# Nanobody substitutions at the PagR interface

An aspartate on a helix of PagR, a transcriptional repressor from Peptoniphilus, lay among an arginine, a methionine and a serine of the starting nanobody. All structures and binding outcomes here were computed, and none was checked by experiment.

Target sequence: MKKKIDKLENTAELLKVMAHPIRLRIVKNLIDNGPANVGSMQAKFHIPQPTVSSHLGKLRRAGILIANRNGTEIYYKVENEFILRLAKTLFKN

Starting nanobody: EVQLVESGGGLVQPGGSLRLSCAASGFTISEVDVIGWVRRAPGKGEELVARLMILLGSTSYADSVKGRFTISADISKNTAYLQMNSLRVEDTAVYYCAKGSIFQVIGIGYFQYWGQGTLVTVSS

The predicted pose of the binder on its target:
Amino acid sequence: MKKKIDKLENTAELLKVMAHPIRLRIVKNLIDNGPANVGSMQAKFHIPQPTVSSHLGKLRRAGILIANRNGTEIYYKVENEFILRLAKTLFKN
Amino acid sequence: EVQLVESGGGLVQPGGSLRLSCAASGFTISEVDVIGWVRRAPGKGEELVARLMILLGSTSYADSVKGRFTISADISKNTAYLQMNSLRVEDTAVYYCAKGSIFQVIGIGYFQYWGQGTLVTVSS
């Protein structure tokens, strides 16, 4: 019983965090183009870096993205299998 | 044993077309794979001319081939393709099929597996 309730609450939280145009663009870009840093996404989206960073933080804290340090840069990627399957439904034409 | 085997190269006149094939064996092309076509012209470095992100079907092309080349895959045949139209002399190169993963940076230095290459010669 409790395990099913926790799963639904986690799923609802993931969906809430995904429900934003910028966060959807970020997730789609990371799946379409592979791991990326803040600067490349800022340049591609034409969105201020603090805004991109804020949305990346929300996605990371929710477990949708992971962040890896490579030298002085942090690269983000999607490894969450549920999110990959959801992305097929949301973005695959 | 994991292998990628290119085929379909040959001699063609300018303006002609060729379709390259990349047959995978020893593994099944999966949704998390990235397929790339890389070419090396005589006296030049390697150029990533096309890549396919299998999961979403997203493609990207070098400016030198946009509108002329099309990358695709047929999962049921475990094969990727490069359709090359409106070929030019400068497209003459050895063409390599390469495989990577959506979990790695996309680029020539990050592809995990490479084919042996197939020669494309465009001349009169």

Numbering ran sequentially along each chain, without an antibody scheme. The nanobody's CDR2 covered that aspartate, Asp32, along with target Asn33 and a hydrophobic patch formed by Ile31, Leu84 and Phe91. CDR3 reached target Lys77, Glu79 and Leu84, while Glu31 of CDR1 made a salt bridge with target Lys88. Each candidate was made from, and compared with, the best design so far, called the incumbent.

## M53V

M53V, in CDR2, scored above the starting design and became the incumbent. Methionine had rested against target Asp32 and Asn33, whereas valine touched only Asp32. Elsewhere, binder Ile106 gained contact with Asn33, and binder Ser58 lost its packing against Asp32. A compact side chain may have let the loops settle better around this helix.

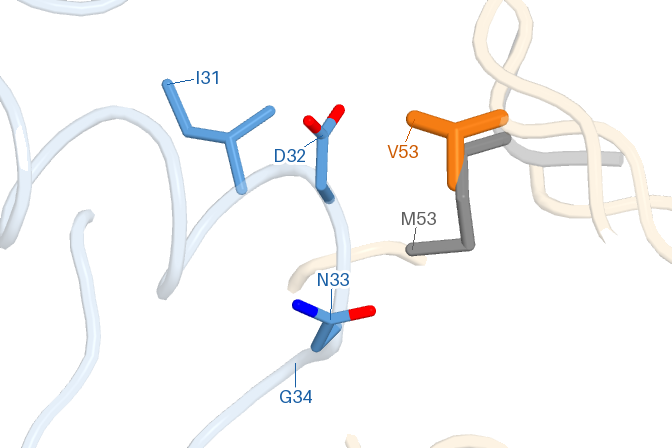
M53V is shown with the old side chain gray, the new one orange, and target Ile31, Asp32, Asn33 and Gly34 blue. Dashes in these pictures mark polar contacts in a single prediction; the discussion ignores those that don't recur across predictions.

## V53R

V53R produced a large predicted loss. Valine had fitted against target Asp32, but the arginine candidate could not be placed reliably. Although arginine can pair with aspartate, its size probably outweighed any attraction.

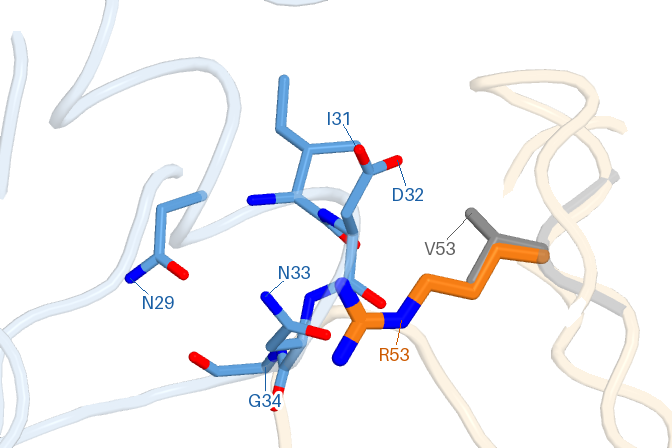
V53R is laid onto the earlier pose beside target Asn29, Asp32 and Asn33.

## R51T

With R51T, in CDR2, computed binding went down. Arginine had hydrogen-bonded to target Asn33 and the backbone of Asp32, while threonine made no consistent contact. It was presumably too short to reach those partners, and Arg51 stayed.

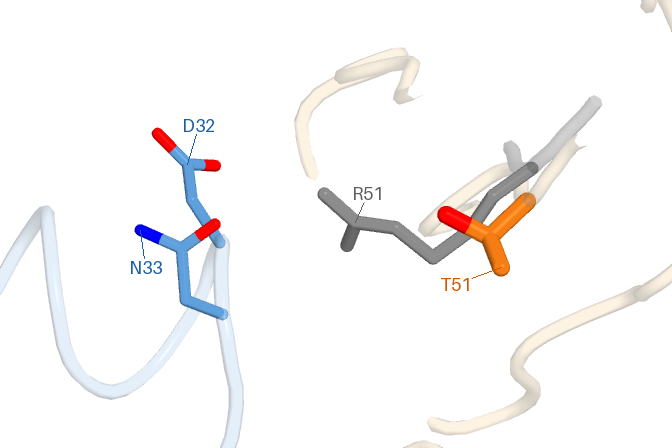
R51T is shown near target Asp32 and Asn33.

## L56W

The CDR2 substitution L56W scored far below the incumbent. Leucine had nestled against target Ile31 and Phe91, and no dependable binding arrangement emerged with tryptophan. The broad indole ring may have been too large for this hydrophobic spot.

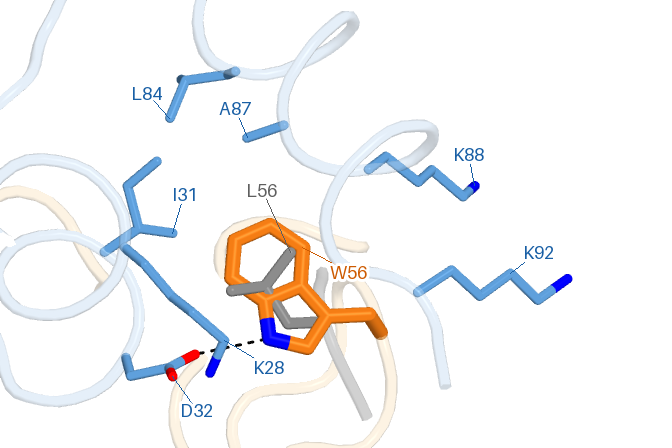
L56W appears with target Ile31, Leu84, Ala87 and Lys88.

## I106L

I106L, in CDR3, left computed binding about level and was not carried forward. Isoleucine had touched target Asn33 and Gly34, and leucine kept only Asn33. Rearranging a side chain of the same size apparently mattered little here.

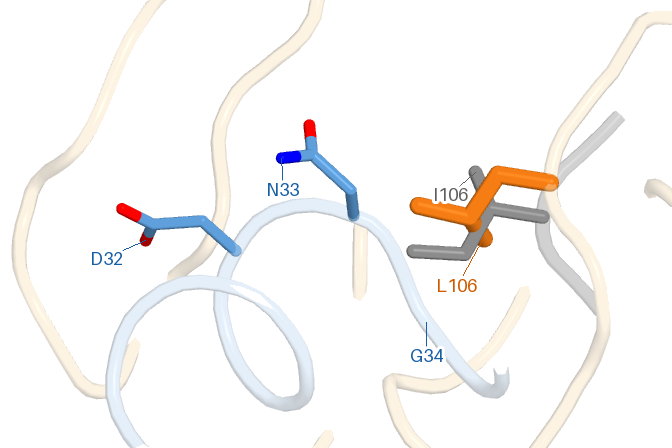
I106L is drawn beside target Asp32, Asn33 and Gly34.

## S58Y

S58Y made the nanobody much less likely to bind, by the model. This CDR2 serine had hydrogen-bonded to target Asp32, and with tyrosine the complex became uncertain. Tyrosine also carries a hydroxyl, but on a bulky ring that probably could not present it in the same place.

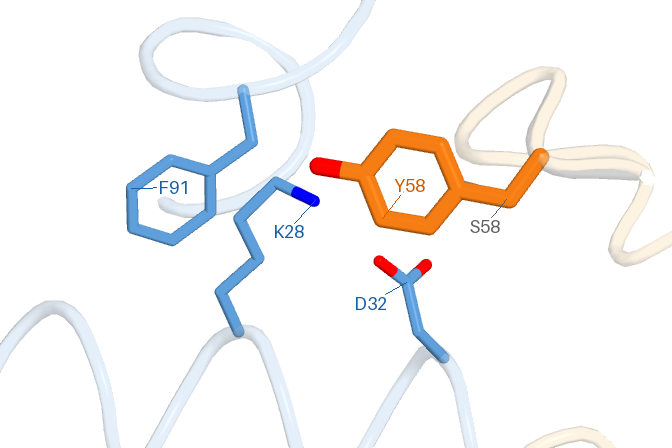
S58Y is superimposed on the earlier pose with target Lys28, Asp32 and Phe91.

## L56N

L56N was predicted to destabilize the complex severely. Leucine's contacts with target Ile31 and Phe91 gave way to an unresolved interface. Asparagine is close to leucine in size but polar, so this result and the tryptophan result together suggested a need for both moderate size and hydrophobicity.

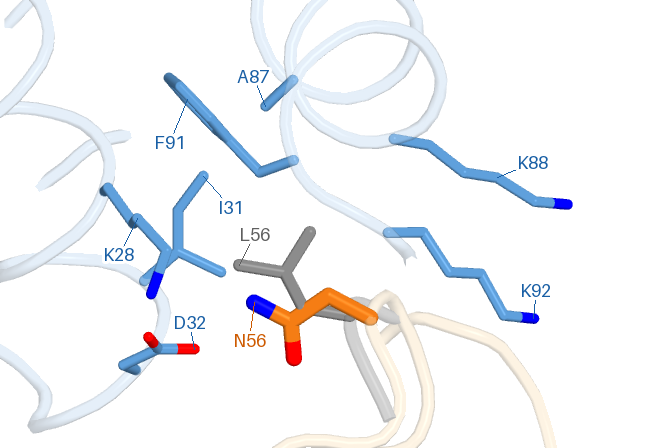
L56N is overlaid on the earlier pose near target Ile31, Ala87 and Phe91.

## V53Y

Computed binding fell sharply with V53Y. Valine had sat against target Asp32, while the tyrosine candidate found no well-defined position. Methionine, arginine and tyrosine had all scored below valine, which pointed to limited room at binder position 53.

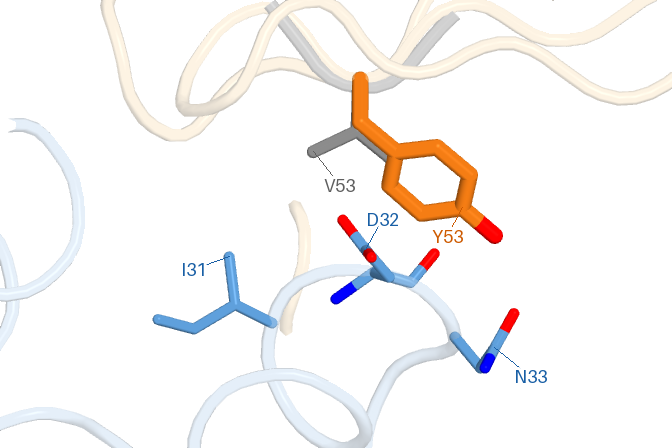
V53Y is placed on the earlier pose beside target Ile31, Asp32 and Asn33.

## R51E

R51E scored far below the incumbent. It removed the arginine that had bonded to target Asn33 and the Asp32 backbone, and the resulting geometry was unreliable. A negative charge near Asp32 could have added repulsion, which would explain a larger loss than with neutral threonine.

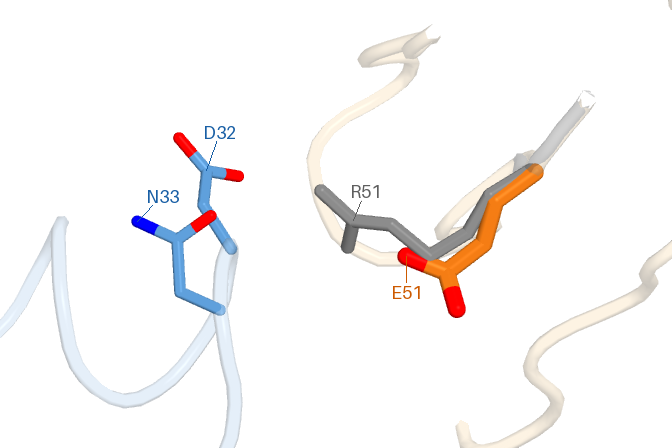
R51E is laid onto the earlier pose near target Asp32 and Asn33.

## F103W

F103W, in CDR3, scored about the same as the incumbent, which was retained. Phenylalanine had lain against target Val78, Glu79 and Leu84. Tryptophan instead met Lys77 and Glu79 and hydrogen-bonded to the Val78 backbone. Meanwhile, binder Arg51 lost its bond to target Asn33, and binder Ile106 lost contact with target Gly34. The gains and losses may have cancelled.

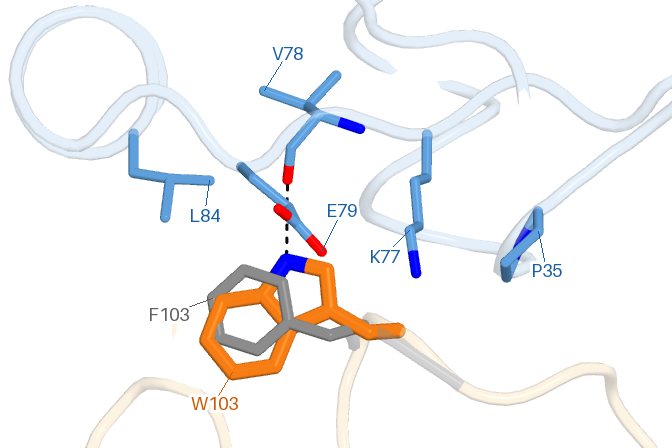
F103W is shown with target Lys77, Val78, Glu79 and Leu84.

## R51D

A large predicted loss followed R51D. Arginine's hydrogen bonds to target Asp32 and Asn33 were gone, and the model could not settle on a complex. As with glutamate, an acid facing the target's aspartate was a plausible cause.

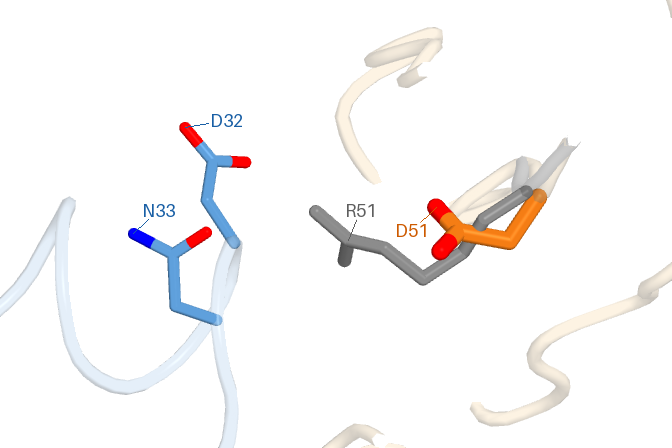
R51D is overlaid on the earlier pose with target Asp32 and Asn33.

## I106P

I106P was predicted to stabilize the complex, and it joined Val53 in the incumbent. Isoleucine had contacted target Asn33 and Gly34, while proline sat farther along, against Gly34 and Pro35. Binder Val105 gained contact with target Tyr75, although binder Arg51 lost its bond to Asn33. The compact ring may have helped CDR3 fit the target loop.

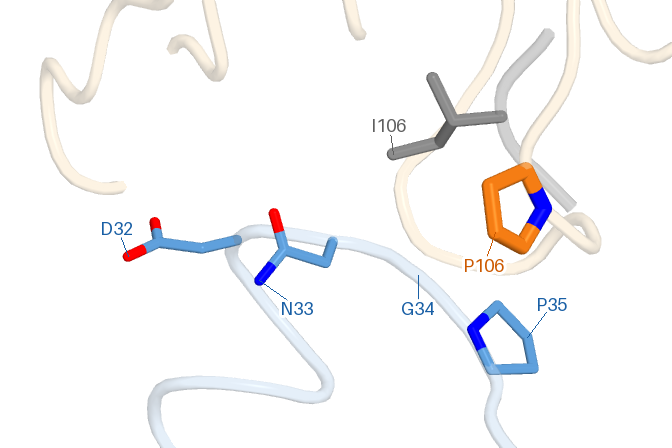
I106P appears beside target Asn33, Gly34 and Pro35.

## P106A

P106A made no appreciable difference to computed binding, so proline remained. Alanine only grazed target Asn33, where proline had rested on Gly34 and Pro35. The contacts did not explain the tie. Across isoleucine, leucine, proline and alanine, small size seemed a likelier advantage than the ring itself.

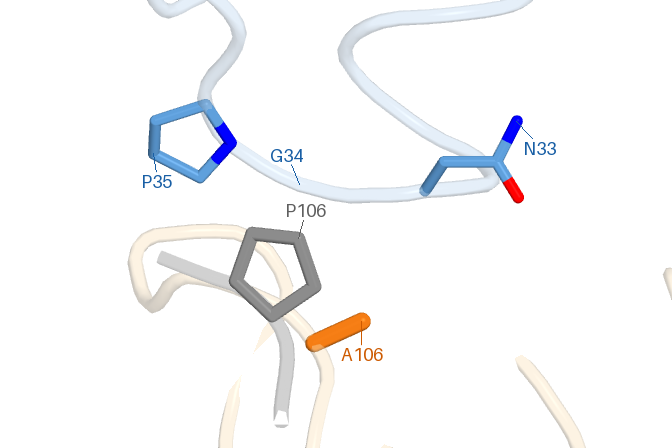
P106A is drawn with target Asn33, Gly34 and Pro35.

## I54L

The CDR2 candidate I54L scored level with the incumbent and was set aside. Both side chains merely brushed target Lys92, so this conservative exchange probably had little interface to alter.

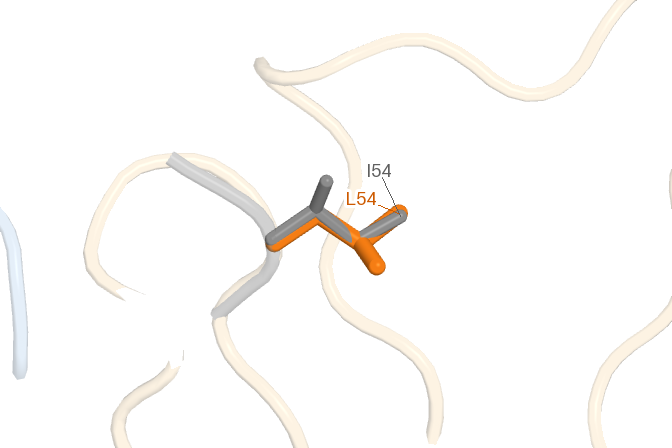
I54L is shown with no target residue close enough to draw.

## L55K

With L55K, in CDR2, computed binding dropped steeply. Leucine had packed against target Ile31, Leu84 and Lys88, and the lysine candidate had no trustworthy placement. A positive charge was probably costly on this nonpolar surface, especially beside the target's own lysine.

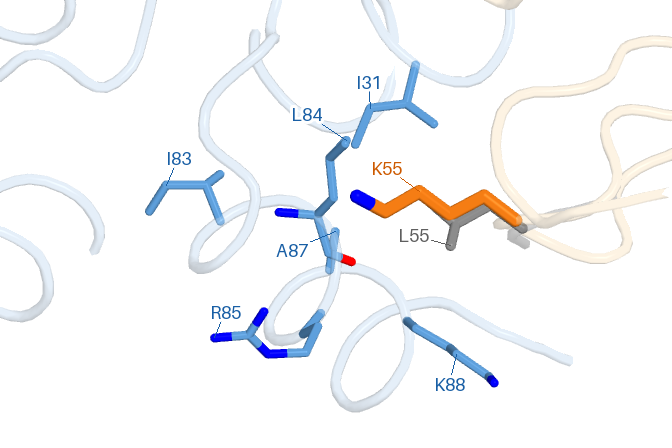
L55K is superimposed on the earlier pose near target Ile31, Leu84, Arg85 and Lys88.

## I102G

I102G, in CDR3, left the nanobody far less likely to bind, by the model. Isoleucine had bridged target Ile31 and Leu84, and with glycine the binding mode was undetermined. Removing the side chain likely sacrificed hydrophobic packing and may also have loosened the loop.

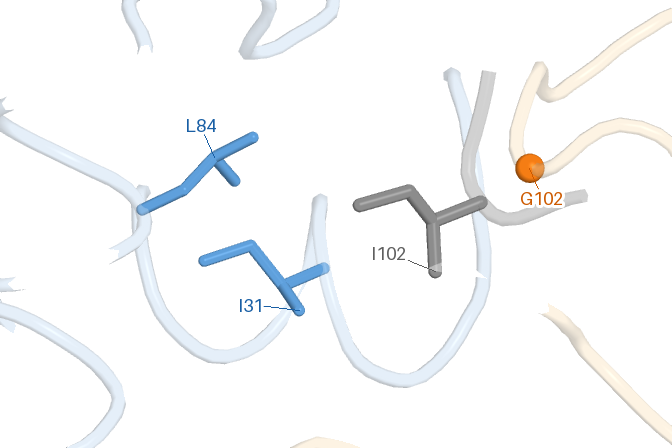
I102G is placed on the earlier pose beside target Ile31 and Leu84.

## V32Y

V32Y, in CDR1, brought a predicted gain and was carried forward with Val53 and Pro106. Valine had scarcely reached target Leu84. Tyrosine lay against it and hydrogen-bonded to target Glu81. The longer side chain appeared to span a gap, offering its ring to the leucine and its hydroxyl to the glutamate.

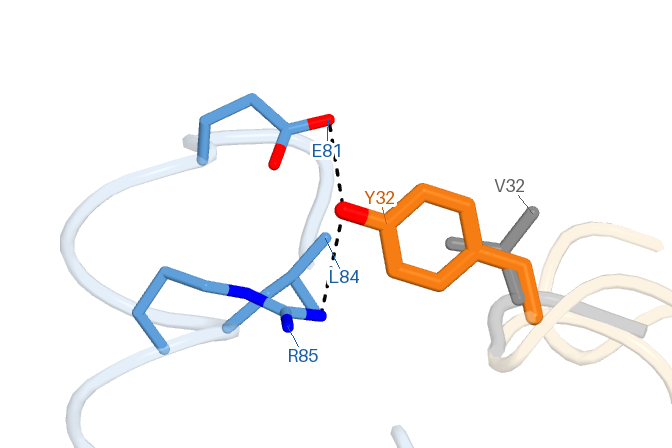
V32Y appears with target Glu81, Leu84 and Arg85.

## L55W

L55W scored far below the incumbent. Tryptophan kept leucine's contacts with target Leu84 and Lys88, added Arg85, and hydrogen-bonded to the Leu84 backbone. However, packing was lost between binder Glu31 and target Lys88, binder Tyr32 and target Leu84, and binder Leu56 and target Ala87. The large ring seemed to make its own contacts at its neighbors' expense.

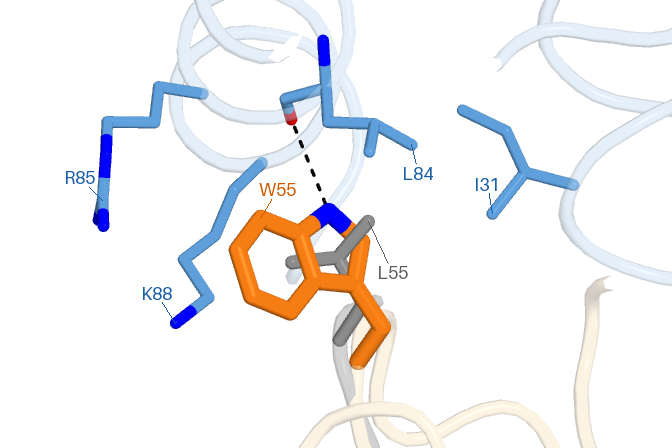
L55W is drawn beside target Ile31, Leu84, Arg85 and Lys88.

## V32Y, M53V and I106P together

The best design overall carried V32Y, M53V and I106P. It scored far above the start, and its interface was predicted with confidence.

Final nanobody: EVQLVESGGGLVQPGGSLRLSCAASGFTISEYDVIGWVRRAPGKGEELVARLVILLGSTSYADSVKGRFTISADISKNTAYLQMNSLRVEDTAVYYCAKGSIFQVPGIGYFQYWGQGTLVTVSS

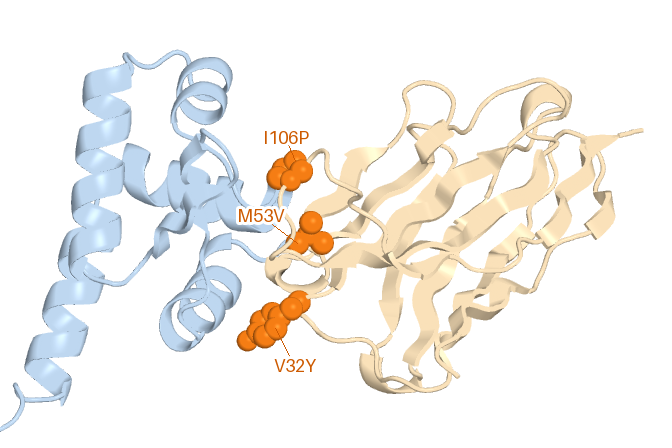
The whole final complex is shown with the target pale blue, the binder pale orange, and the side chains changed by V32Y, M53V and I106P as orange spheres.

The predictions favored medium-sized aliphatic side chains over the target's helical patch of Ile31, Leu84, Ala87 and Phe91, supplied by binder Leu55, Leu56 and Ile102. Beside that patch, binder Tyr32 combined packing with a hydrogen bond to target Glu81. Binder Glu31 kept its salt bridge to target Lys88, though it was never varied.

Around target Asp32, the model preferred a long, positive hydrogen-bond donor at binder position 51, a compact valine at 53 and a small serine at 58. Proline or alanine suited position 106, while positions 54 and 103 tolerated conservative substitutions.

The changes to avoid in the binder, by these predictions, were a short or acidic residue at 51, bulky side chains at 53, 55, 56 or 58, charge or polarity at 55 and 56, and removal of the side chain at 102.